The target is Regulator of microtubule dynamics protein 1 from Apinae.

Target sequence: MLQRAMELNPKEPTLMYMLGTWCYQVADLTWYQRKIASVIFGEPPSSSFEEALKYFETAEEIDPNFYSQNLLMLGKTYLKLNQKELATKYLKMALEYPAKNEDDRDAKQEAHKLLKKF

Starting minibinder sequence: MSRELARRLRSEIDASLRATQELVEIARTSSDPEEARRAAREALRLKFVRAILLKRLGEAYERGASDEELARVWAETRREAFREFDRRFGQ

Predicted structure:
Amino acid sequence: MLQRAMELNPKEPTLMYMLGTWCYQVADLTWYQRKIASVIFGEPPSSSFEEALKYFETAEEIDPNFYSQNLLMLGKTYLKLNQKELATKYLKMALEYPAKNEDDRDAKQEAHKLLKKF
Amino acid sequence: MSRELARRLRSEIDASLRATQELVEIARTSSDPEEARRAAREALRLKFVRAILLKRLGEAYERGASDEELARVWAETRREAFREFDRRFGQ
């Protein structure tokens, strides 16, 4: 519903990133978290890491390197999909992104942490 | 979790879902591009907050948190999630 509405409007990289973030968060819910959702919400929200990837990639296509957090999320999403080489590519891009603000510093720090596990 | 707490939290979630549906309708149908964009952003803000609430409340419930702790986790997490969204996407 919201996904369709945003796809019909002029493409906006920030809105695509926001939608990707929601997809990722929902896909990352554990079964325990889904159990409580069914008690409170009736039906838990549903999405996938593949869907999140689509939106993060669309954001990057619209405006390359617009946001270091989008690069980080591309890396994290590729990790969830067991695509280590692509994950490494984007995590390195987030690590090397010039930090101008707290979001950039946070993305750099998390990318560094994730790359160390390689 | 007690019946009373579950009912209260469900009521808040239902209100958030209804507000989201109204905002999505505005985003779909408004002839003013800025109104449509603001509505889409607010709908995403509500969805983001609900996702974080589910995660944090689920974690607390799994640990056996009391009703008082669950209510506190909900209230604190809600405020933090709104601030986090605004910090990330408010520019």

Nothing here rests on experimental measurement: structures and binding outcomes alike are predictions.

## Round 1: Gln21Asp

The starting design, the running best for now, has no reliable docking position, so its contacts are unknown. What does the swap Gln21Asp in its first helix do?

Result: Computed binding goes down. No contacts explain this, though aspartate's low helix propensity may contribute.

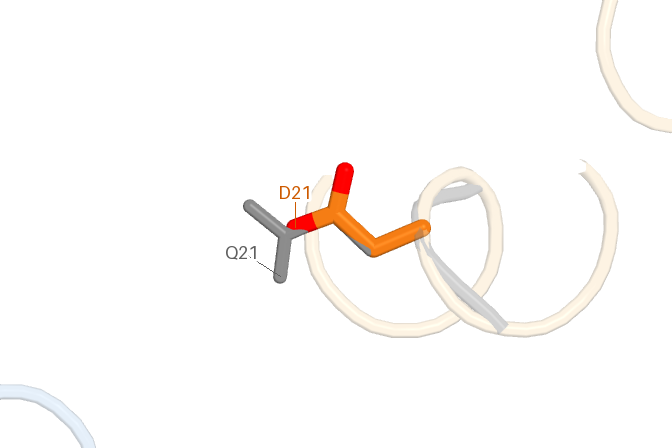
Gln21Asp, with the old binder laid onto the new pose, the old side chain gray and the new orange; target residues, otherwise blue, are too distant to appear. These views use one predicted model apiece and draw its polar contacts as dashes; the text goes by what most predictions agree on, which may be fewer bonds.

## Round 2: Glu62Met

Binder Glu62, in helix 2, has no established partner. How does Glu62Met fare?

Result: Trading the acid for a flexible nonpolar chain is predicted to impair binding. Docking remains uncertain, leaving the cause open.

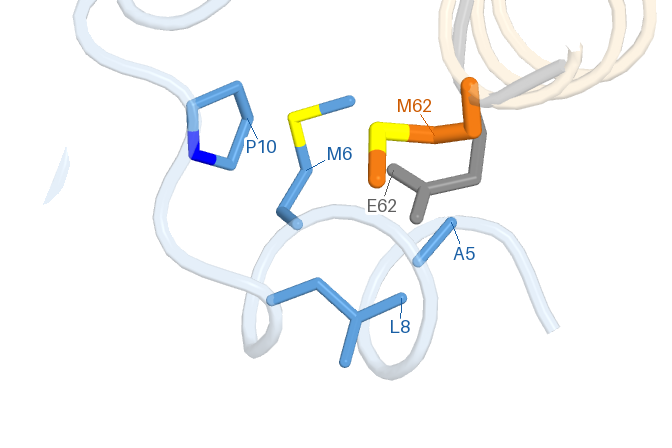
Glu62Met near target Ala5, Met6, Leu8 and Pro10, with the old binder overlaid on the new pose.

## Round 3: Ala27Leu

What follows from Ala27Leu, at a helix 1 position whose contacts are unknown?

Result: Computed binding falls with the bulkier side chain, and no dependable interface emerges to show why.

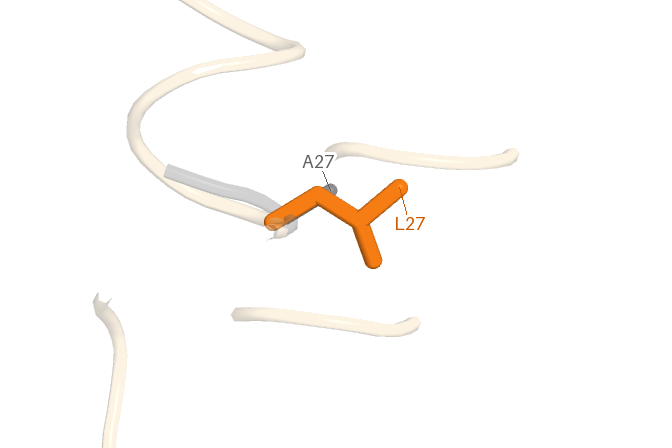
Ala27Leu, with the old binder overlaid on the new pose and no target residue near enough to draw.

## Round 4: Ala27Thr

How does the same alanine, still without known partners, respond to Ala27Thr?

Result: This too is predicted to impair binding, with placement unresolved. Both replacements are larger and less helix-favoring than alanine, which may matter here.

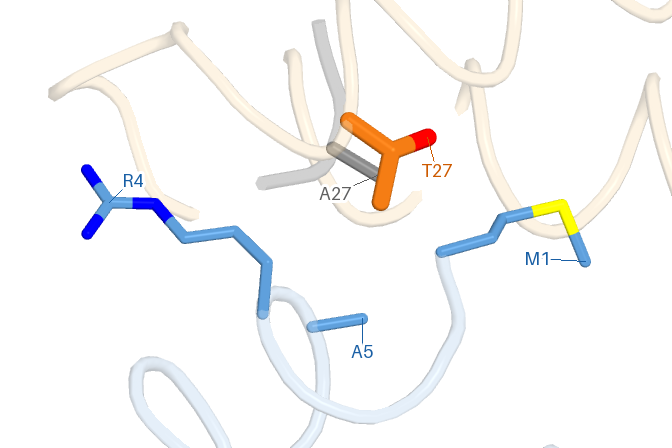
Ala27Thr with target Met1, Arg4 and Ala5.

## Round 5: Arg87Val

No contacts can be assigned to binder Arg87 in helix 3. What is the effect of Arg87Val?

Result: Computed binding drops, and the pose stays doubtful. Losing a positive charge or putting a β-branched residue in a helix could be responsible.

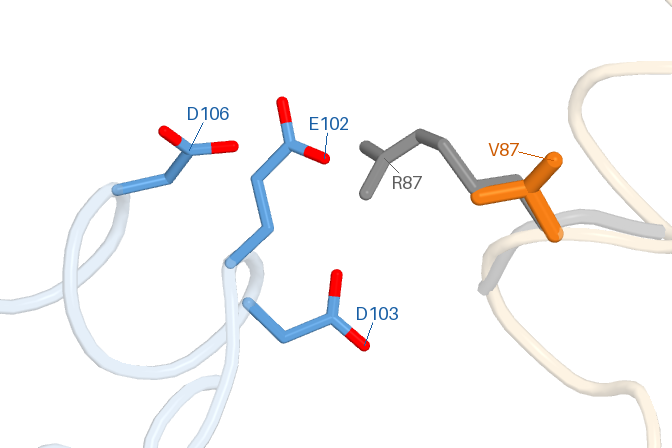
Arg87Val with target Glu102, Asp103 and Asp106.

## Round 6: Arg10Trp

Arg10Trp puts a large aromatic group in helix 1, replacing an arginine with undetermined partners. What happens?

Result: The swap is predicted to impair binding. The modelled complex is too uncertain to supply a reason.

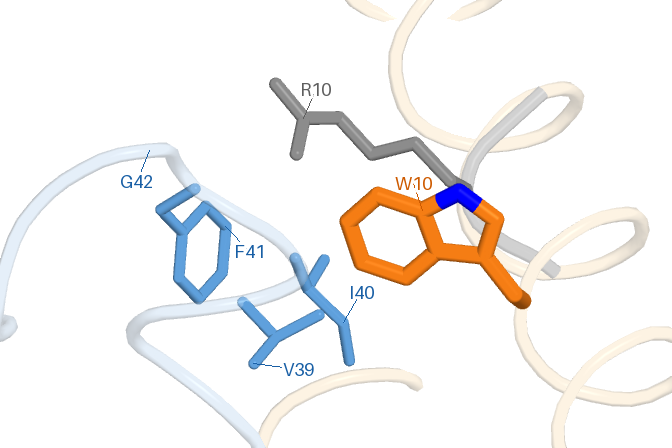
Arg10Trp with target Val39, Ile40, Phe41 and Gly42.

## Round 7: Leu54Lys

What binder Leu54 touches from helix 2 is unclear. How does Leu54Lys fare?

Result: Computed binding goes down, again without trustworthy contacts. A charge may be unwelcome where leucine offers nonpolar surface.

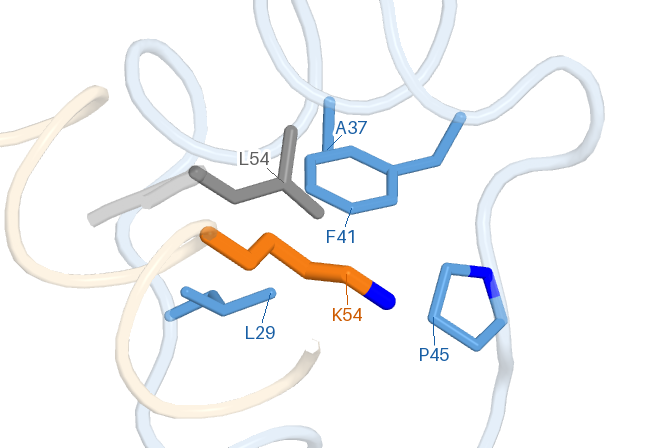
Leu54Lys with target Leu29, Ala37, Phe41 and Pro45.

## Round 8: Leu44Phe

Binder Leu44, also in helix 2, likewise lacks defined partners. What does Leu44Phe do?

Result: The aromatic ring is predicted to impair binding. Both residues are hydrophobic, so size or shape may matter, but the docking is too unsettled to tell.

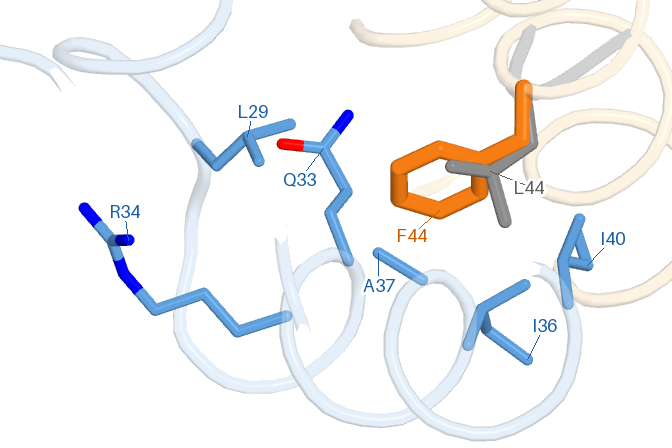
Leu44Phe near target Leu29, Gln33, Arg34, Ile36, Ala37 and Ile40, with the old binder overlaid on the new pose.

## Round 9: Glu62Arg

Glu62Arg reverses a charge on helix 2, where the glutamate's contacts remain unknown. How does the prediction respond?

Result: Computed binding declines, as with methionine. The acid might help the starting design, though no credible pose shows how.

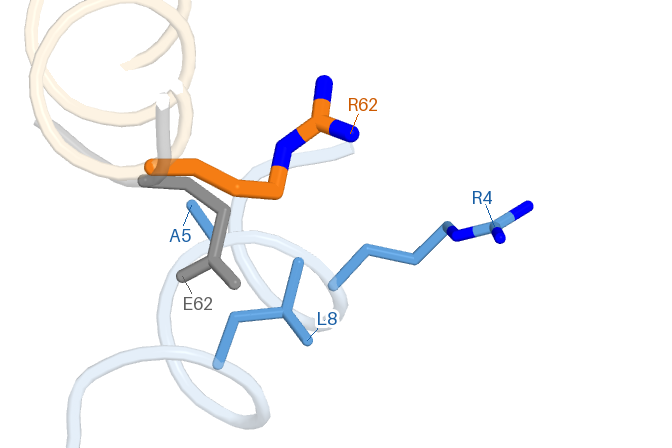
Glu62Arg near target Arg4, Ala5 and Leu8, with the old binder overlaid on the new pose.

## Round 10: Arg50Leu

Binder Arg50, in helix 2, cannot be placed against particular target residues. What comes of Arg50Leu?

Result: Exchanging the charged chain for a hydrophobic one is predicted to impair binding. Both the pose and the cause remain unresolved.

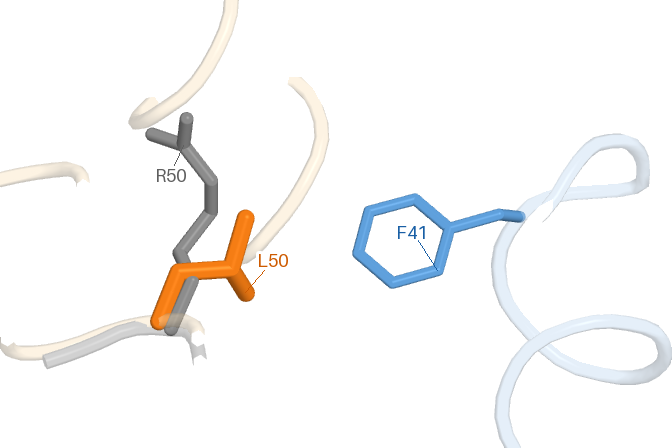
Arg50Leu with target Phe41.

## Round 11: Phe48Asn

Binder Phe48, in helix 2, has no established contacts either. What comes of Phe48Asn?

Result: Computed binding goes up sharply, and this becomes the running best. The binder now has a well-defined pose, in which Asn48 lies against target Trp22 and hydrogen-bonds to the backbone of target Met18 and Trp22. A compact amide probably fits close to this target helix, making directional bonds that a phenyl ring cannot.

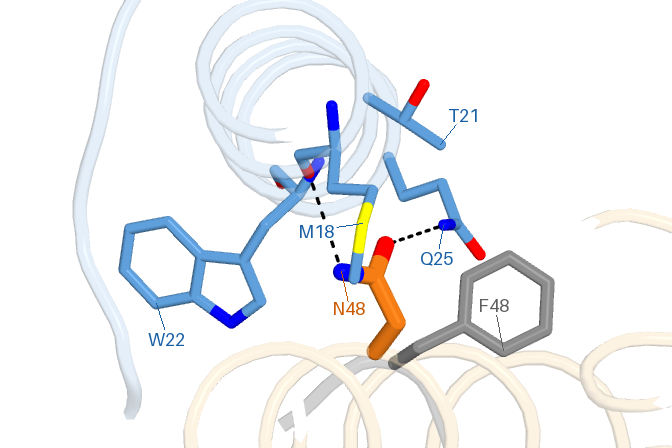
Phe48Asn with target Met18, Thr21, Trp22 and Gln25.

## Round 12: Phe85Trp

In the running best, helix 3 residue Phe85 rests on target Met18. What does Phe85Trp do?

Result: The swap is predicted to improve binding and is kept alongside Phe48Asn. Trp85 still rests on Met18. Elsewhere, binder Arg87 gains contact with target Glu102, and a backbone hydrogen bond links binder Lys55 and target Gln33. The broader ring may cover the methionine better and subtly reseat the binder.

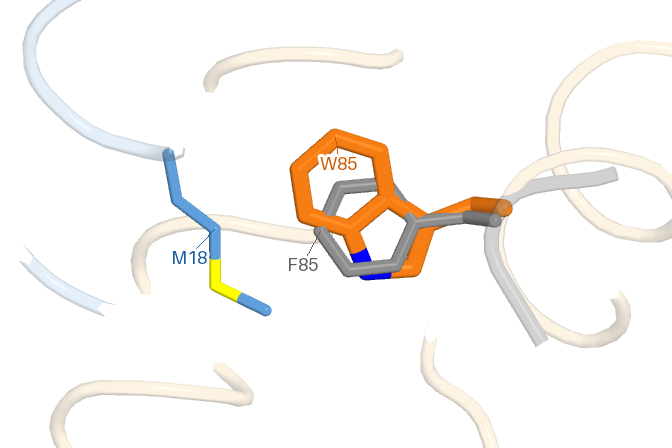
Phe85Trp with target Met18.

## Round 13: Ile13Tyr

Binder Ile13, in helix 1, touches Phe41 of the target. How does Ile13Tyr fare?

Result: Computed binding rises, making Ile13Tyr/Phe48Asn/Phe85Trp the running best. Tyr13 keeps the Phe41 contact, binder Leu9 joins it, and binder Arg88 settles against target Tyr17. Binder Arg10 and Leu44 lose target Ile40 and Leu15, respectively, and the backbone hydrogen bond from the previous round disappears. Better aromatic packing around Phe41 plausibly outweighs these losses.

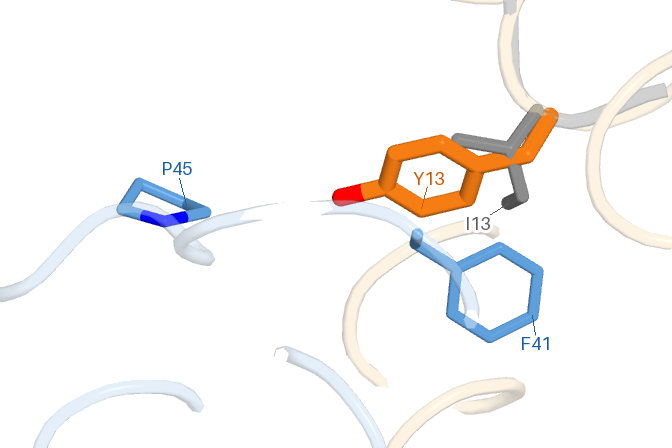
Ile13Tyr with target Phe41 and Pro45.

## Round 14: Arg10Glu

Binder Arg10 also leans on target Phe41. What happens when Arg10Glu reverses its charge?

Result: Computed binding is essentially unchanged, so the running best stands. Glu10 only grazes target Ile40 and Phe41, suggesting that other binder residues do the important packing there.

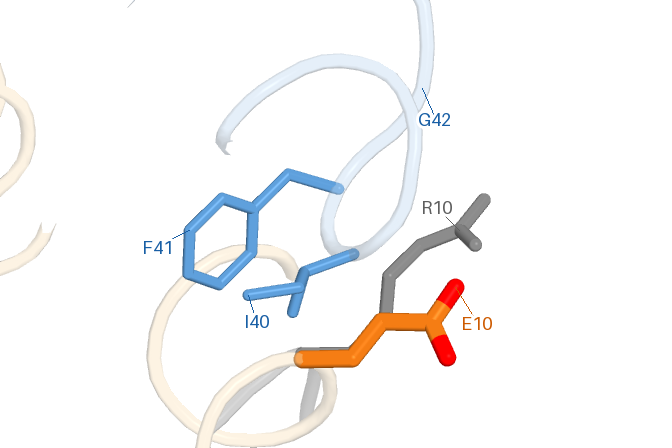
Arg10Glu with target Ile40, Phe41 and Gly42.

## Round 15: Lys55Arg

From helix 2, binder Lys55 forms a salt bridge with target Asp28 and touches target Leu29. What is the effect of Lys55Arg?

Result: The swap is predicted to leave binding about the same and is not kept. Arg55 retains the Leu29 contact without the salt bridge, so that ion pair probably contributes little.

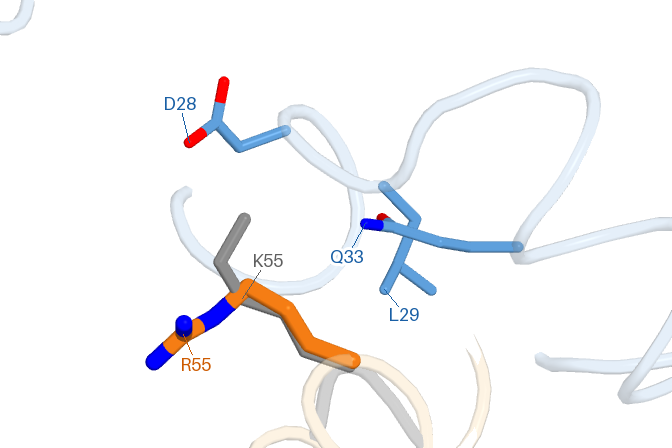
Lys55Arg with target Asp28, Leu29 and Gln33.

## Round 16: Arg41Ala

Binder Arg41, in helix 2, lies against target Leu15. What does shortening it through Arg41Ala do?

Result: Computed binding holds roughly steady, and the running best keeps arginine. Ala41 merely brushes target Leu15 and Met18, which suggests the long chain is dispensable.

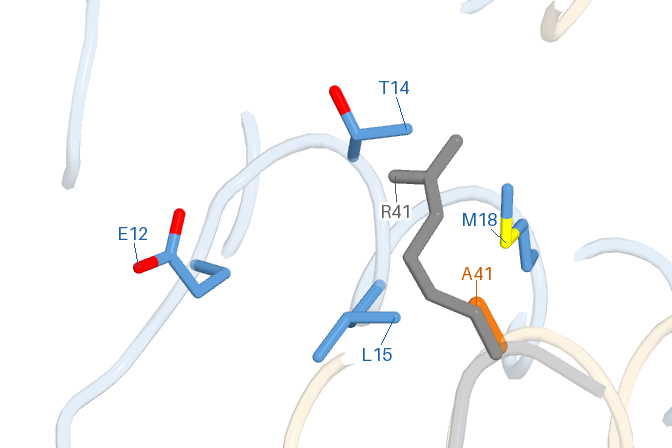
Arg41Ala with target Glu12, Thr14, Leu15 and Met18.

## Round 17: Val24Ala

Binder Val24, in helix 1, contacts target Met1. How does Val24Ala fare?

Result: Little changes in predicted binding, and valine stays. Ala24 contacts target Leu2 instead, and binder Ala43 reaches it too. One small nonpolar contact may simply substitute for another.

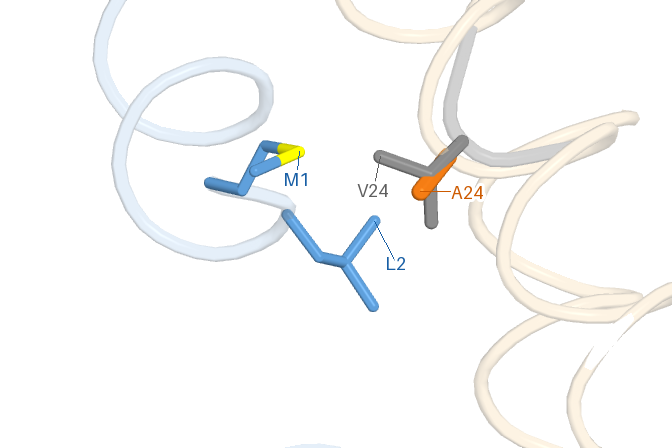
Val24Ala with target Met1 and Leu2.

## Round 18: Glu62Trp

In the running best, Glu62 sits against target Tyr32. What follows from Glu62Trp?

Result: Computed binding stays about level, and the swap is set aside. Trp62 still meets Tyr32, while binder Arg41 gains target Met18. Binder Lys55 loses target Leu29 but recovers the backbone hydrogen bond with target Gln33. These shifts may cancel out. The earlier swaps at position 62 belong to a design without a settled pose, so they are not directly comparable.

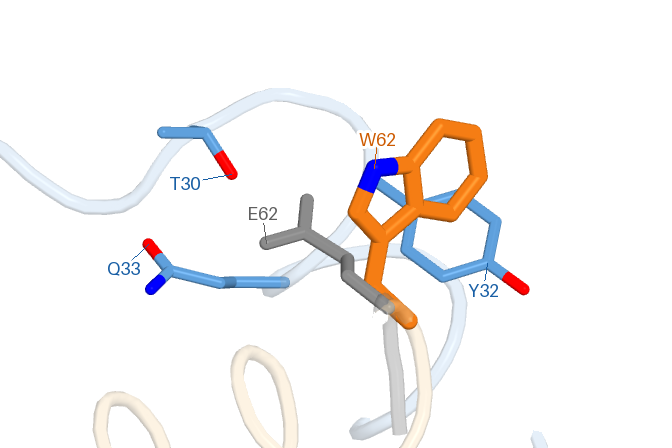
Glu62Trp with target Thr30, Tyr32 and Gln33.

## Round 19: Arg87Lys

Binder Arg87 lies along target Glu102 and forms salt bridges with it and target Asp103. What does Arg87Lys do?

Result: No clear change in binding is predicted, and arginine remains. Lys87 pairs only with Glu102, while binder Arg88 picks up Asp103. The neighboring charge probably compensates.

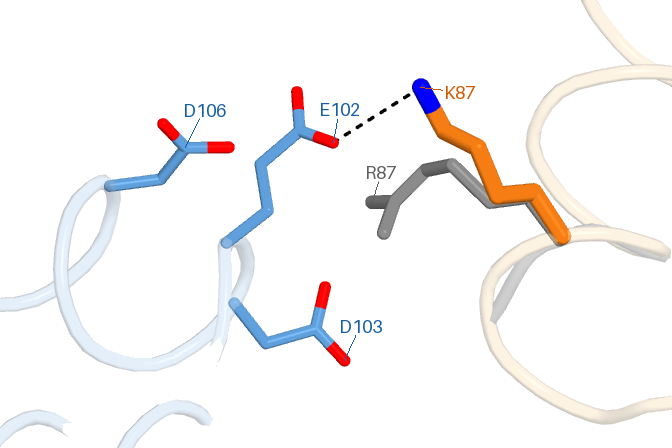
Arg87Lys with target Glu102, Asp103 and Asp106.

## What the predictions favor

The overall best is Ile13Tyr/Phe48Asn/Phe85Trp, with a confidently modelled interface and far better computed binding than the start.

Final sequence: MSRELARRLRSEYDASLRATQELVEIARTSSDPEEARRAAREALRLKNVRAILLKRLGEAYERGASDEELARVWAETRREAFREWDRRFGQ

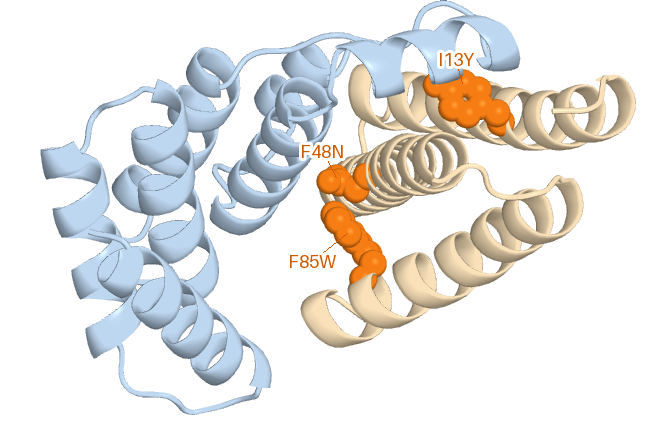
The whole final complex, with the target pale blue, the binder pale orange and side chains that differ from the start as orange spheres.

Above all, the predictions favor a small polar side chain, asparagine, at binder position 48. In the final model it hydrogen-bonds to target Gln25 and the backbone of target Met18 and Trp22.

They also favor large aromatics on two hydrophobic patches. Tryptophan at binder position 85 joins Leu44 and Phe89 around target Met18. Tyrosine at position 13 joins binder Leu9, Leu54, Leu57 and Trp74 around target Phe41. At binder position 87, either arginine or lysine suits the target's acidic Glu102 region. Once the pose is established, binder positions 10, 24, 41, 55 and 62 tolerate the swaps tried without predicted gain.

The clearest thing to avoid is bulky phenylalanine at binder position 48. More tentatively, because the evidence comes from uncertain poses, the predictions discourage swaps such as Leu44Phe, Leu54Lys and Arg87Val, and favor keeping leucines against the target's nonpolar surface and a positive charge beside its acidic patch.